Target, a bacterial ribonuclease HI family protein: MEEVKVFVDGTSKGNPGKASYGFLIYDKYGKILKKNGGRIGITTNNVAEYIALIMGVIGCLEFKPKRLKIYSDSQLLVKQMKGEFKIKDEWLKRLYLIVSKLLESFEKFEIYHISREENKEADKIANSFIENNLF

Starting binder, a nanobody (VHH): EVQLVESGGGLVQAGGSLRLSCAASGFSVSGHLSTWYRQAPGKEREWVAAIFGDGDTLYADSVKGRFTISRDNSKNTVYLQMNSLKPEDTAVYYCNVLYREGPDSFTRYWGQGTQVTVSS

A model of the two together, with the target as the first chain:
Amino acid sequence: MEEVKVFVDGTSKGNPGKASYGFLIYDKYGKILKKNGGRIGITTNNVAEYIALIMGVIGCLEFKPKRLKIYSDSQLLVKQMKGEFKIKDEWLKRLYLIVSKLLESFEKFEIYHISREENKEADKIANSFIENNLF
Amino acid sequence: EVQLVESGGGLVQAGGSLRLSCAASGFSVSGHLSTWYRQAPGKEREWVAAIFGDGDTLYADSVKGRFTISRDNSKNTVYLQMNSLKPEDTAVYYCNVLYREGPDSFTRYWGQGTQVTVSS
């Protein structure tokens, strides 16, 4: 496959709070290839965003694209993945290394910061997994 | 034109030391995440050590205190100093650089690997 686009969103109710992730994977023509999400448990918003990225990238592995395009509405995550923001939190550093290892399966990747409005479908998936008290 | 070349592997007795080098050409290692991985026969590749673009380091528990990753920007080279080597450190060691080629674009470069064999 030539190109795959993945939109990721992590959300939490409180920081920390009950958290979930969601992602959608499209081909270069905008056809949905995969969408999924899940519960994370109690964590921070930043951890939820990284877990969403990890799970989204895992979802892309089966398509073996030549290029992976990643879209996130988290400025912190995008800037940290670009090396523009320092990662000081030791647990976020570990999550970053997990993402980096997963991205080894792709010769090239691009990462973009998008607005929440542009990421509303991934957000909708993430929110659908916050259960019970929940939302 | 773009290359990463590992060197410094070889045969060493347990308790000994080796220094691995990962020399880059065609791009700069400065400011980029560099990582050492290793793969023993019949095992999956595992990460060993990382040096972030800002110079911060992180180590796998199995090598912490024995291995040191470093970067010399003037020589465009990443190093792995391996001390107190054990037979379980026997593996092919690979370096990897996550290179930022554009505002939003990243390319991952791999070396060919260098064999490290630790005899008891």

The site spans a helical stretch of the target that includes Lys93, Tyr96, Leu97, Ser100 and Glu104, a strand from Lys108 to Tyr112, and a patch around Lys82 and Glu84. The nanobody's CDR1, CDR2 and framework cover the helix, while CDR3 runs along the strand. Residues are numbered sequentially along each chain, without an antibody numbering scheme.

All structures and binding effects here are computed, and none has been measured. Each round modifies the reference, meaning the best design so far, and is compared with it.

Round 1 makes the CDR3 substitution Phe106→Tyr. The phenylalanine lies against target Lys82, Phe109 and Ile111, and its backbone hydrogen-bonds to that of Phe109. Predicted binding is reduced, and the starting design remains the reference. The variant cannot be placed reliably, but a plausible reason is that the added hydroxyl fits poorly among largely nonpolar neighbours.

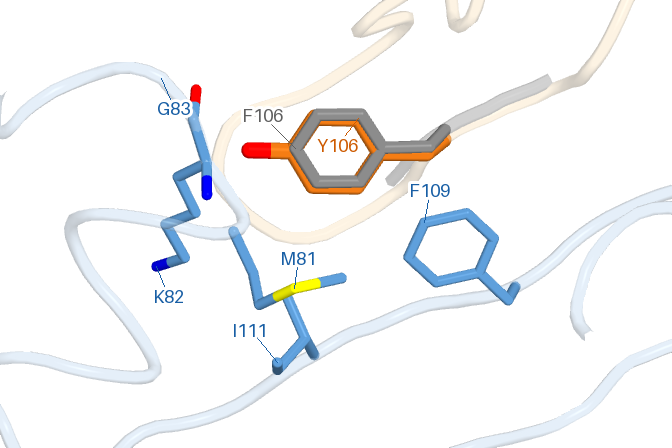
Phe106→Tyr near target Lys82, Phe109 and Ile111, with the old side chain in gray, the new one in orange and target residues in blue. Here and below, any dashes link polar atoms that lie close in one sampled model; a bond that most other predictions lack is treated as absent in the text.

Round 2 combines Leu98→Phe and Asp104→Gly in CDR3. The leucine touches target Phe109. The aspartate forms a salt bridge with target Lys82, rests against Tyr112 and pairs backbone to backbone with Ile111. The variant underperforms in silico and is dropped. Its binding mode is uncertain, and either the bulkier ring or a more flexible backbone could be responsible.

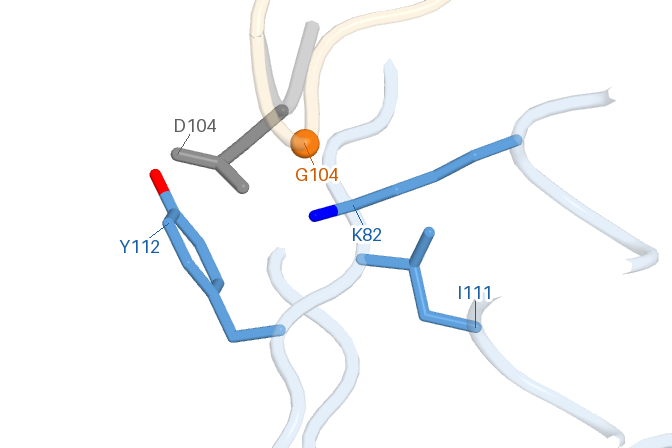
Asp104→Gly with target Lys82, Ile111 and Tyr112.

Round 3 tries Asp104→Asn alone, changing the same partner of target Lys82, Ile111 and Tyr112. The modelled interface improves, and this design becomes the reference. Asparagine keeps the backbone pairing and the Tyr112 contact, and meets Lys82 through a hydrogen bond. Elsewhere, binder Asp56 loses its salt bridge to target Lys86. The contacts do not explain the gain, though a neutral amide may cost less to shield from water than a carboxylate.

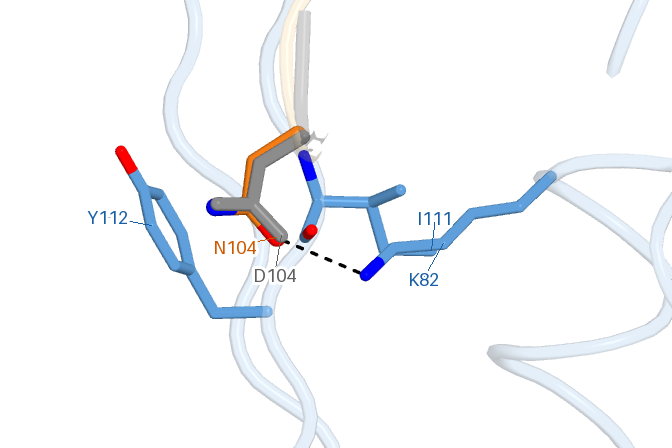
Asp104→Asn with target Lys82, Ile111 and Tyr112.

Round 4 pairs Arg100→Tyr with Arg108→Leu in CDR3. Binder Arg100 forms a salt bridge with target Glu84 while lying against the like-charged Lys82. Binder Arg108 hydrogen-bonds to target Ser100 and touches Glu104. The variant is predicted to bind far worse and is discarded. No dependable complex emerges. Losing polar contacts at two places may be the cause, but the effects cannot be separated.

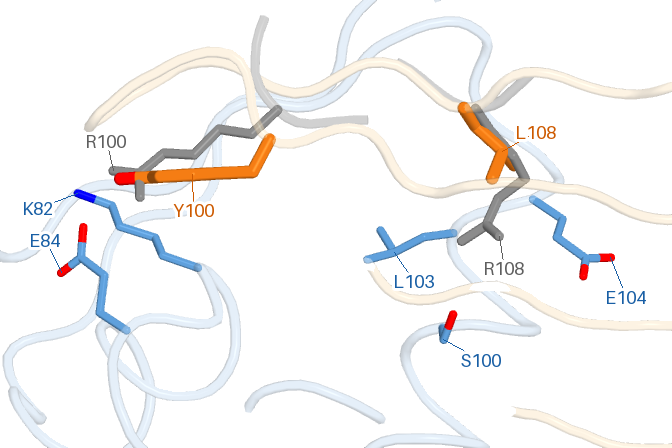
Arg100→Tyr and Arg108→Leu laid onto the reference pose, with target Lys82, Glu84, Ser100 and Glu104.

Round 5 introduces Thr107→Ala, at a CDR3 residue that only grazes target Glu107 and Lys108. Predicted binding is essentially unchanged, so the reference stays. Alanine still brushes Glu107, and the threonine side chain appears to contribute little in this design.

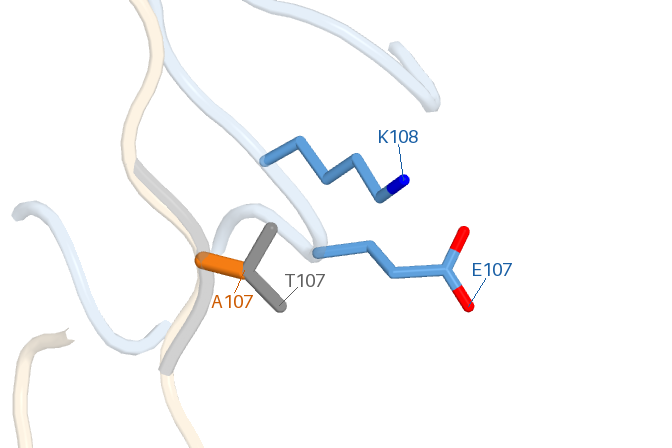
Thr107→Ala beside target Glu107 and Lys108.

Round 6 makes Leu98→Arg, replacing the leucine that touches target Phe109. The variant strongly outperforms the reference in silico and takes its place. Arginine keeps that contact, lies against target Tyr96, and hydrogen-bonds to Tyr96, Ser100 and the backbone of Met81. Nearby contacts shift, with binder Thr107 gaining a hydrogen bond to the backbone of target Glu107 and binder Phe106 leaving target Ile111. The long side chain probably fills space between helix and strand that leucine cannot reach, with polar partners available for its tip.

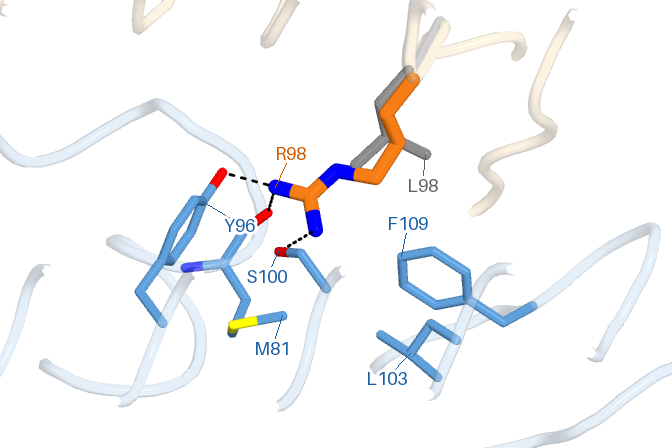
Leu98→Arg among target Met81, Tyr96, Ser100 and Phe109.

Round 7 tests Thr107→Tyr, where the threonine now hydrogen-bonds to the backbone of target Glu107. By the model, the variant is less likely to bind, and it is set aside. The ring lies against target Glu107 and Lys108 without that bond, while binder Arg108 gains hydrogen bonds to the target backbone. Since alanine was tolerated earlier, bulk may matter here as well as the lost bond.

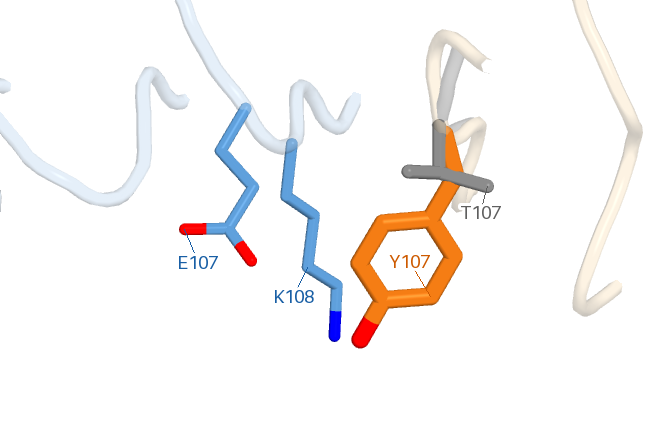
Thr107→Tyr beside target Glu107 and Lys108.

Round 8 makes Arg98→Pro, replacing the side chain that links target Met81, Tyr96, Ser100 and Phe109. The modelled interface deteriorates sharply, and arginine stays. Proline makes no lasting contact with the target, and binder Thr107 and Arg108 lose hydrogen bonds to the target backbone. Proline is probably too short for the space and may also distort the base of CDR3.

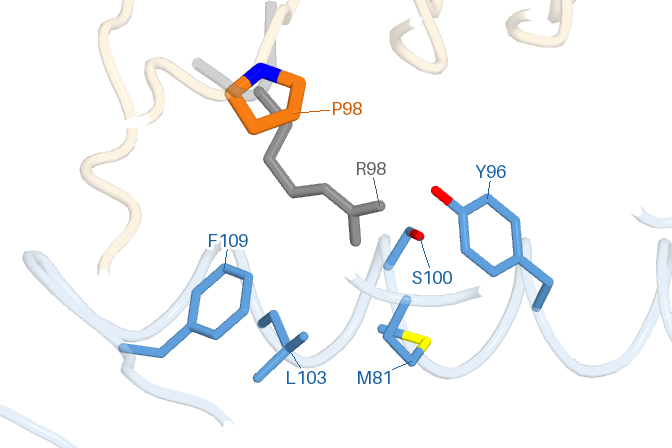
Arg98→Pro among target Met81, Tyr96, Ser100 and Phe109.

Round 9 introduces Ser105→Gly in CDR3, where serine only skims target Phe109 and Glu110. Predicted binding is greatly reduced, and the reference is kept. Glycine skims the same residues, so direct contacts do not account for the drop. Elsewhere, binder Tyr37 loses target Lys101, and binder Thr107 loses its hydrogen bond. Glycine may loosen the backbone between binder residues 104 and 106, which both pair with the target strand.

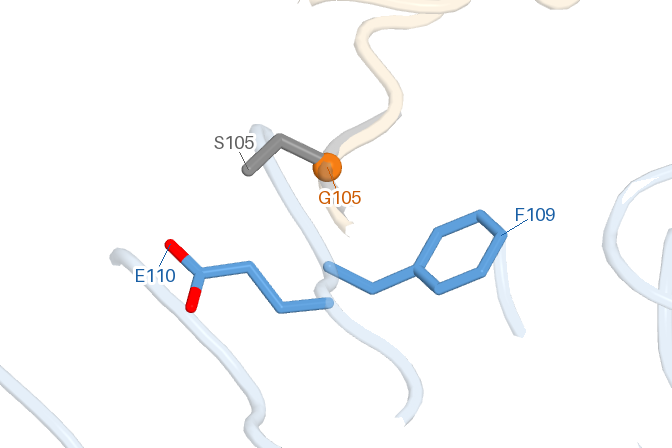
Ser105→Gly beside target Phe109 and Glu110.

Round 10 tries Asn104→Lys. The asparagine hydrogen-bonds to target Lys82, pairs with the Ile111 backbone and touches Tyr112. The variant is predicted to bind much worse and is not kept. The model finds no reliable arrangement, but repulsion is a reasonable guess, as the substitution would put a positive charge beside target Lys82.

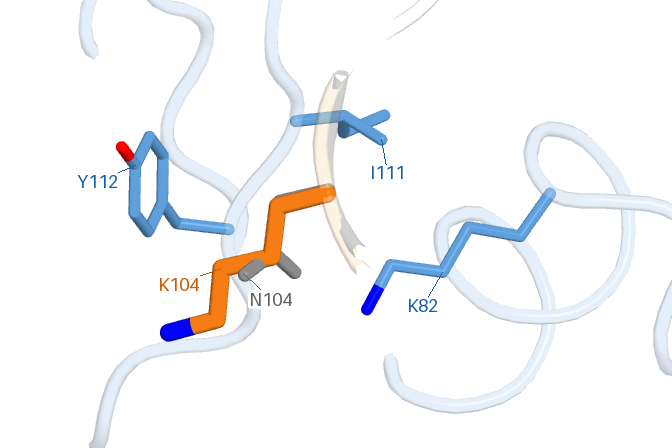
Asn104→Lys with target Lys82, Ile111 and Tyr112.

Round 11 makes Arg98→Ile, again replacing the contact with target Met81, Tyr96, Ser100 and Phe109. This variant underperforms badly in silico, leaving the reference in place. Isoleucine touches Ser100 and Phe109 but makes none of arginine's hydrogen bonds, and binder Thr107 loses its bond too. Like the original leucine, it is branched and may lack the necessary reach.

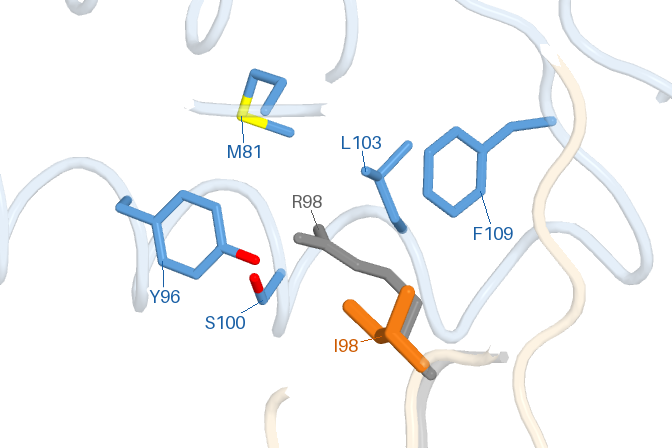
Arg98→Ile among target Met81, Tyr96, Ser100 and Phe109.

Round 12 tests Phe106→Leu, where the ring lies against target Lys82 and Phe109 and the backbone pairs with Phe109. By the model, binding becomes far less likely, so phenylalanine is retained. Leucine keeps the same partners, and binder Arg100 and Arg108 gain contacts. However, binder Tyr37, Ala50 and Leu58 lose contacts with the target helix. A flat, nonpolar ring may seat the whole nanobody in a way the smaller leucine cannot.

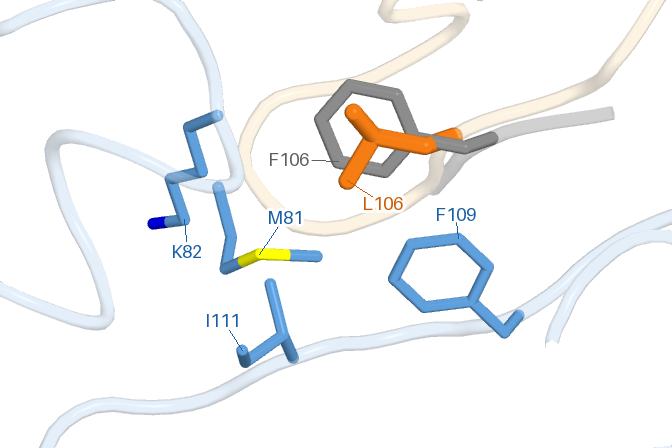
Phe106→Leu near target Lys82, Phe109 and Ile111.

Round 13 combines Leu33→Phe in CDR1 with Arg108→Thr in CDR3. The leucine touches target Tyr96 and Leu97, while the arginine hydrogen-bonds to the backbone of target Glu104 and lies against Glu107. Predicted binding is improved, and the pair is carried into the new reference. Binder Phe33 meets target Tyr96 and Ser100, and Thr108 rests against target Glu104. Binder Ala50 and Phe52 lose contact with target Leu97. The larger ring may cover the helix better, or the shorter threonine may fit more easily, but neither substitution is tested alone.

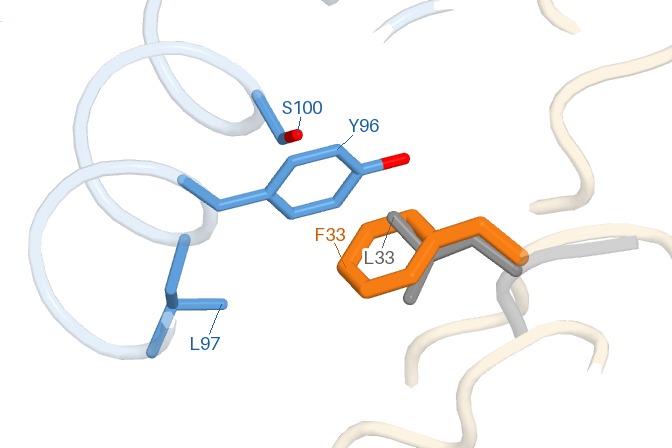
Leu33→Phe near target Tyr96, Leu97 and Ser100.

Round 14 pairs Arg100→Trp with Phe106→Asn. The arginine forms the salt bridge to target Glu84, near Lys82, and the phenylalanine contacts target Lys82 and Phe109. The modelled interface deteriorates severely, and both substitutions are dropped. Tryptophan spreads over target Met81, Lys82, Phe109 and Ile111, while asparagine keeps only the Phe109 contact and backbone pairing. Binder Arg98 loses its hydrogen bonds to target Tyr96 and Ser100. The new ring apparently cannot offset the combined losses, though their shares are unknown.

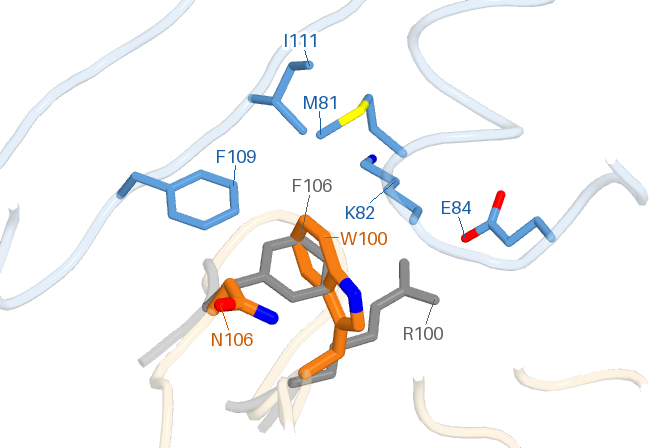
Arg100→Trp and Phe106→Asn with target Met81, Lys82, Glu84, Phe109 and Ile111.

Round 15 makes Arg98→Met. In this reference, the arginine hydrogen-bonds to target Tyr96 and Ser100 and touches Phe109. The variant performs about as well in silico, and arginine is kept. Methionine lies against Ser100 and Phe109 without those bonds, while binder Arg100 and Thr108 gain hydrogen bonds to the target backbone. This suggests that a long, flexible chain matters more than charge here, although the gains elsewhere may be compensating.

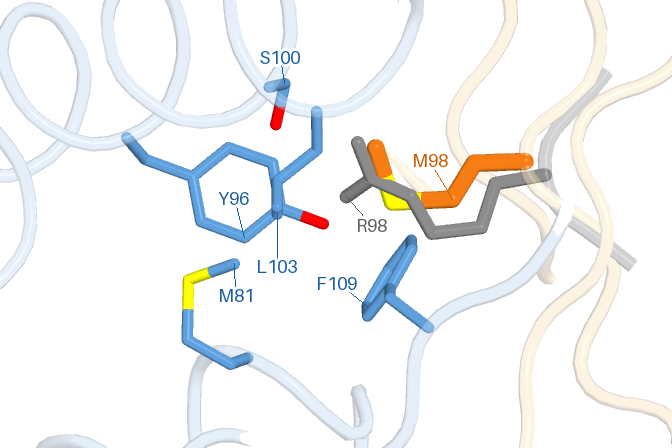
Arg98→Met among target Met81, Tyr96, Ser100 and Phe109.

Round 16 tries Thr108→Lys, where threonine rests against target Glu104. Predicted binding hardly changes, and the reference stands. Lysine keeps that contact and hydrogen-bonds to the backbone of target Phe106, while binder Asp56 gains contact with target Lys93. The position seems to accept polar side chains of different lengths.

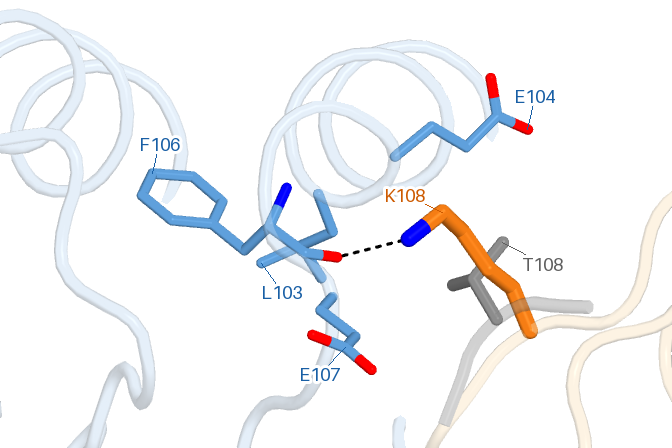
Thr108→Lys near target Glu104, Phe106 and Glu107.

The best design overall comes from round 13 and carries Leu33→Phe, Leu98→Arg, Asp104→Asn and Arg108→Thr. It is predicted to bind far better than the starting nanobody, with a confidently modelled interface.

Final sequence: EVQLVESGGGLVQAGGSLRLSCAASGFSVSGHFSTWYRQAPGKEREWVAAIFGDGDTLYADSVKGRFTISRDNSKNTVYLQMNSLKPEDTAVYYCNVRYREGPNSFTTYWGQGTQVTVSS

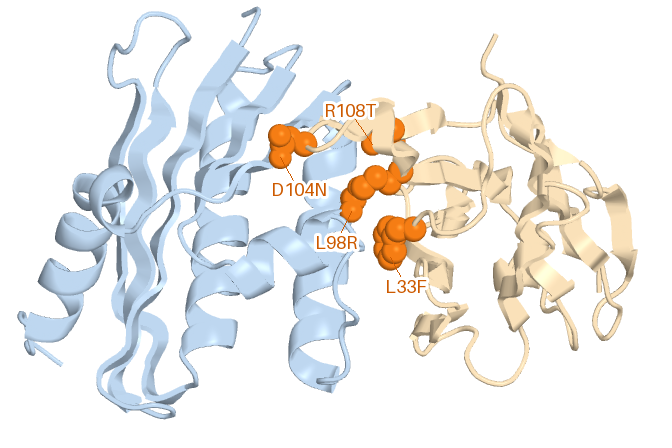
The final complex, with the target in pale blue, the binder in pale orange and the side chains that differ from the start as orange spheres.

Against this target, the predictions favor a CDR3 that pairs with the strand at target Phe109 and Ile111 and reaches across to the helix. Binder position 98 does best with a long, flexible side chain, arginine or methionine, while leucine, isoleucine and proline fall well short. Position 106 prefers phenylalanine to tyrosine or leucine. Position 104 favors neutral asparagine over aspartate, and lysine is best avoided beside target Lys82. Position 105 should keep serine rather than glycine, and position 107 appears to suit a small residue.

Binder Arg100 is worth retaining opposite target Glu84, although it was only replaced alongside other substitutions. On the helix, the predictions favor binder Phe33 against target Tyr96 together with threonine or lysine at binder position 108. Binder Tyr37, Trp47, Phe52, Leu58 and Trp110 supply further aromatic and nonpolar cover for the helix throughout the run, and their individual importance remains untested.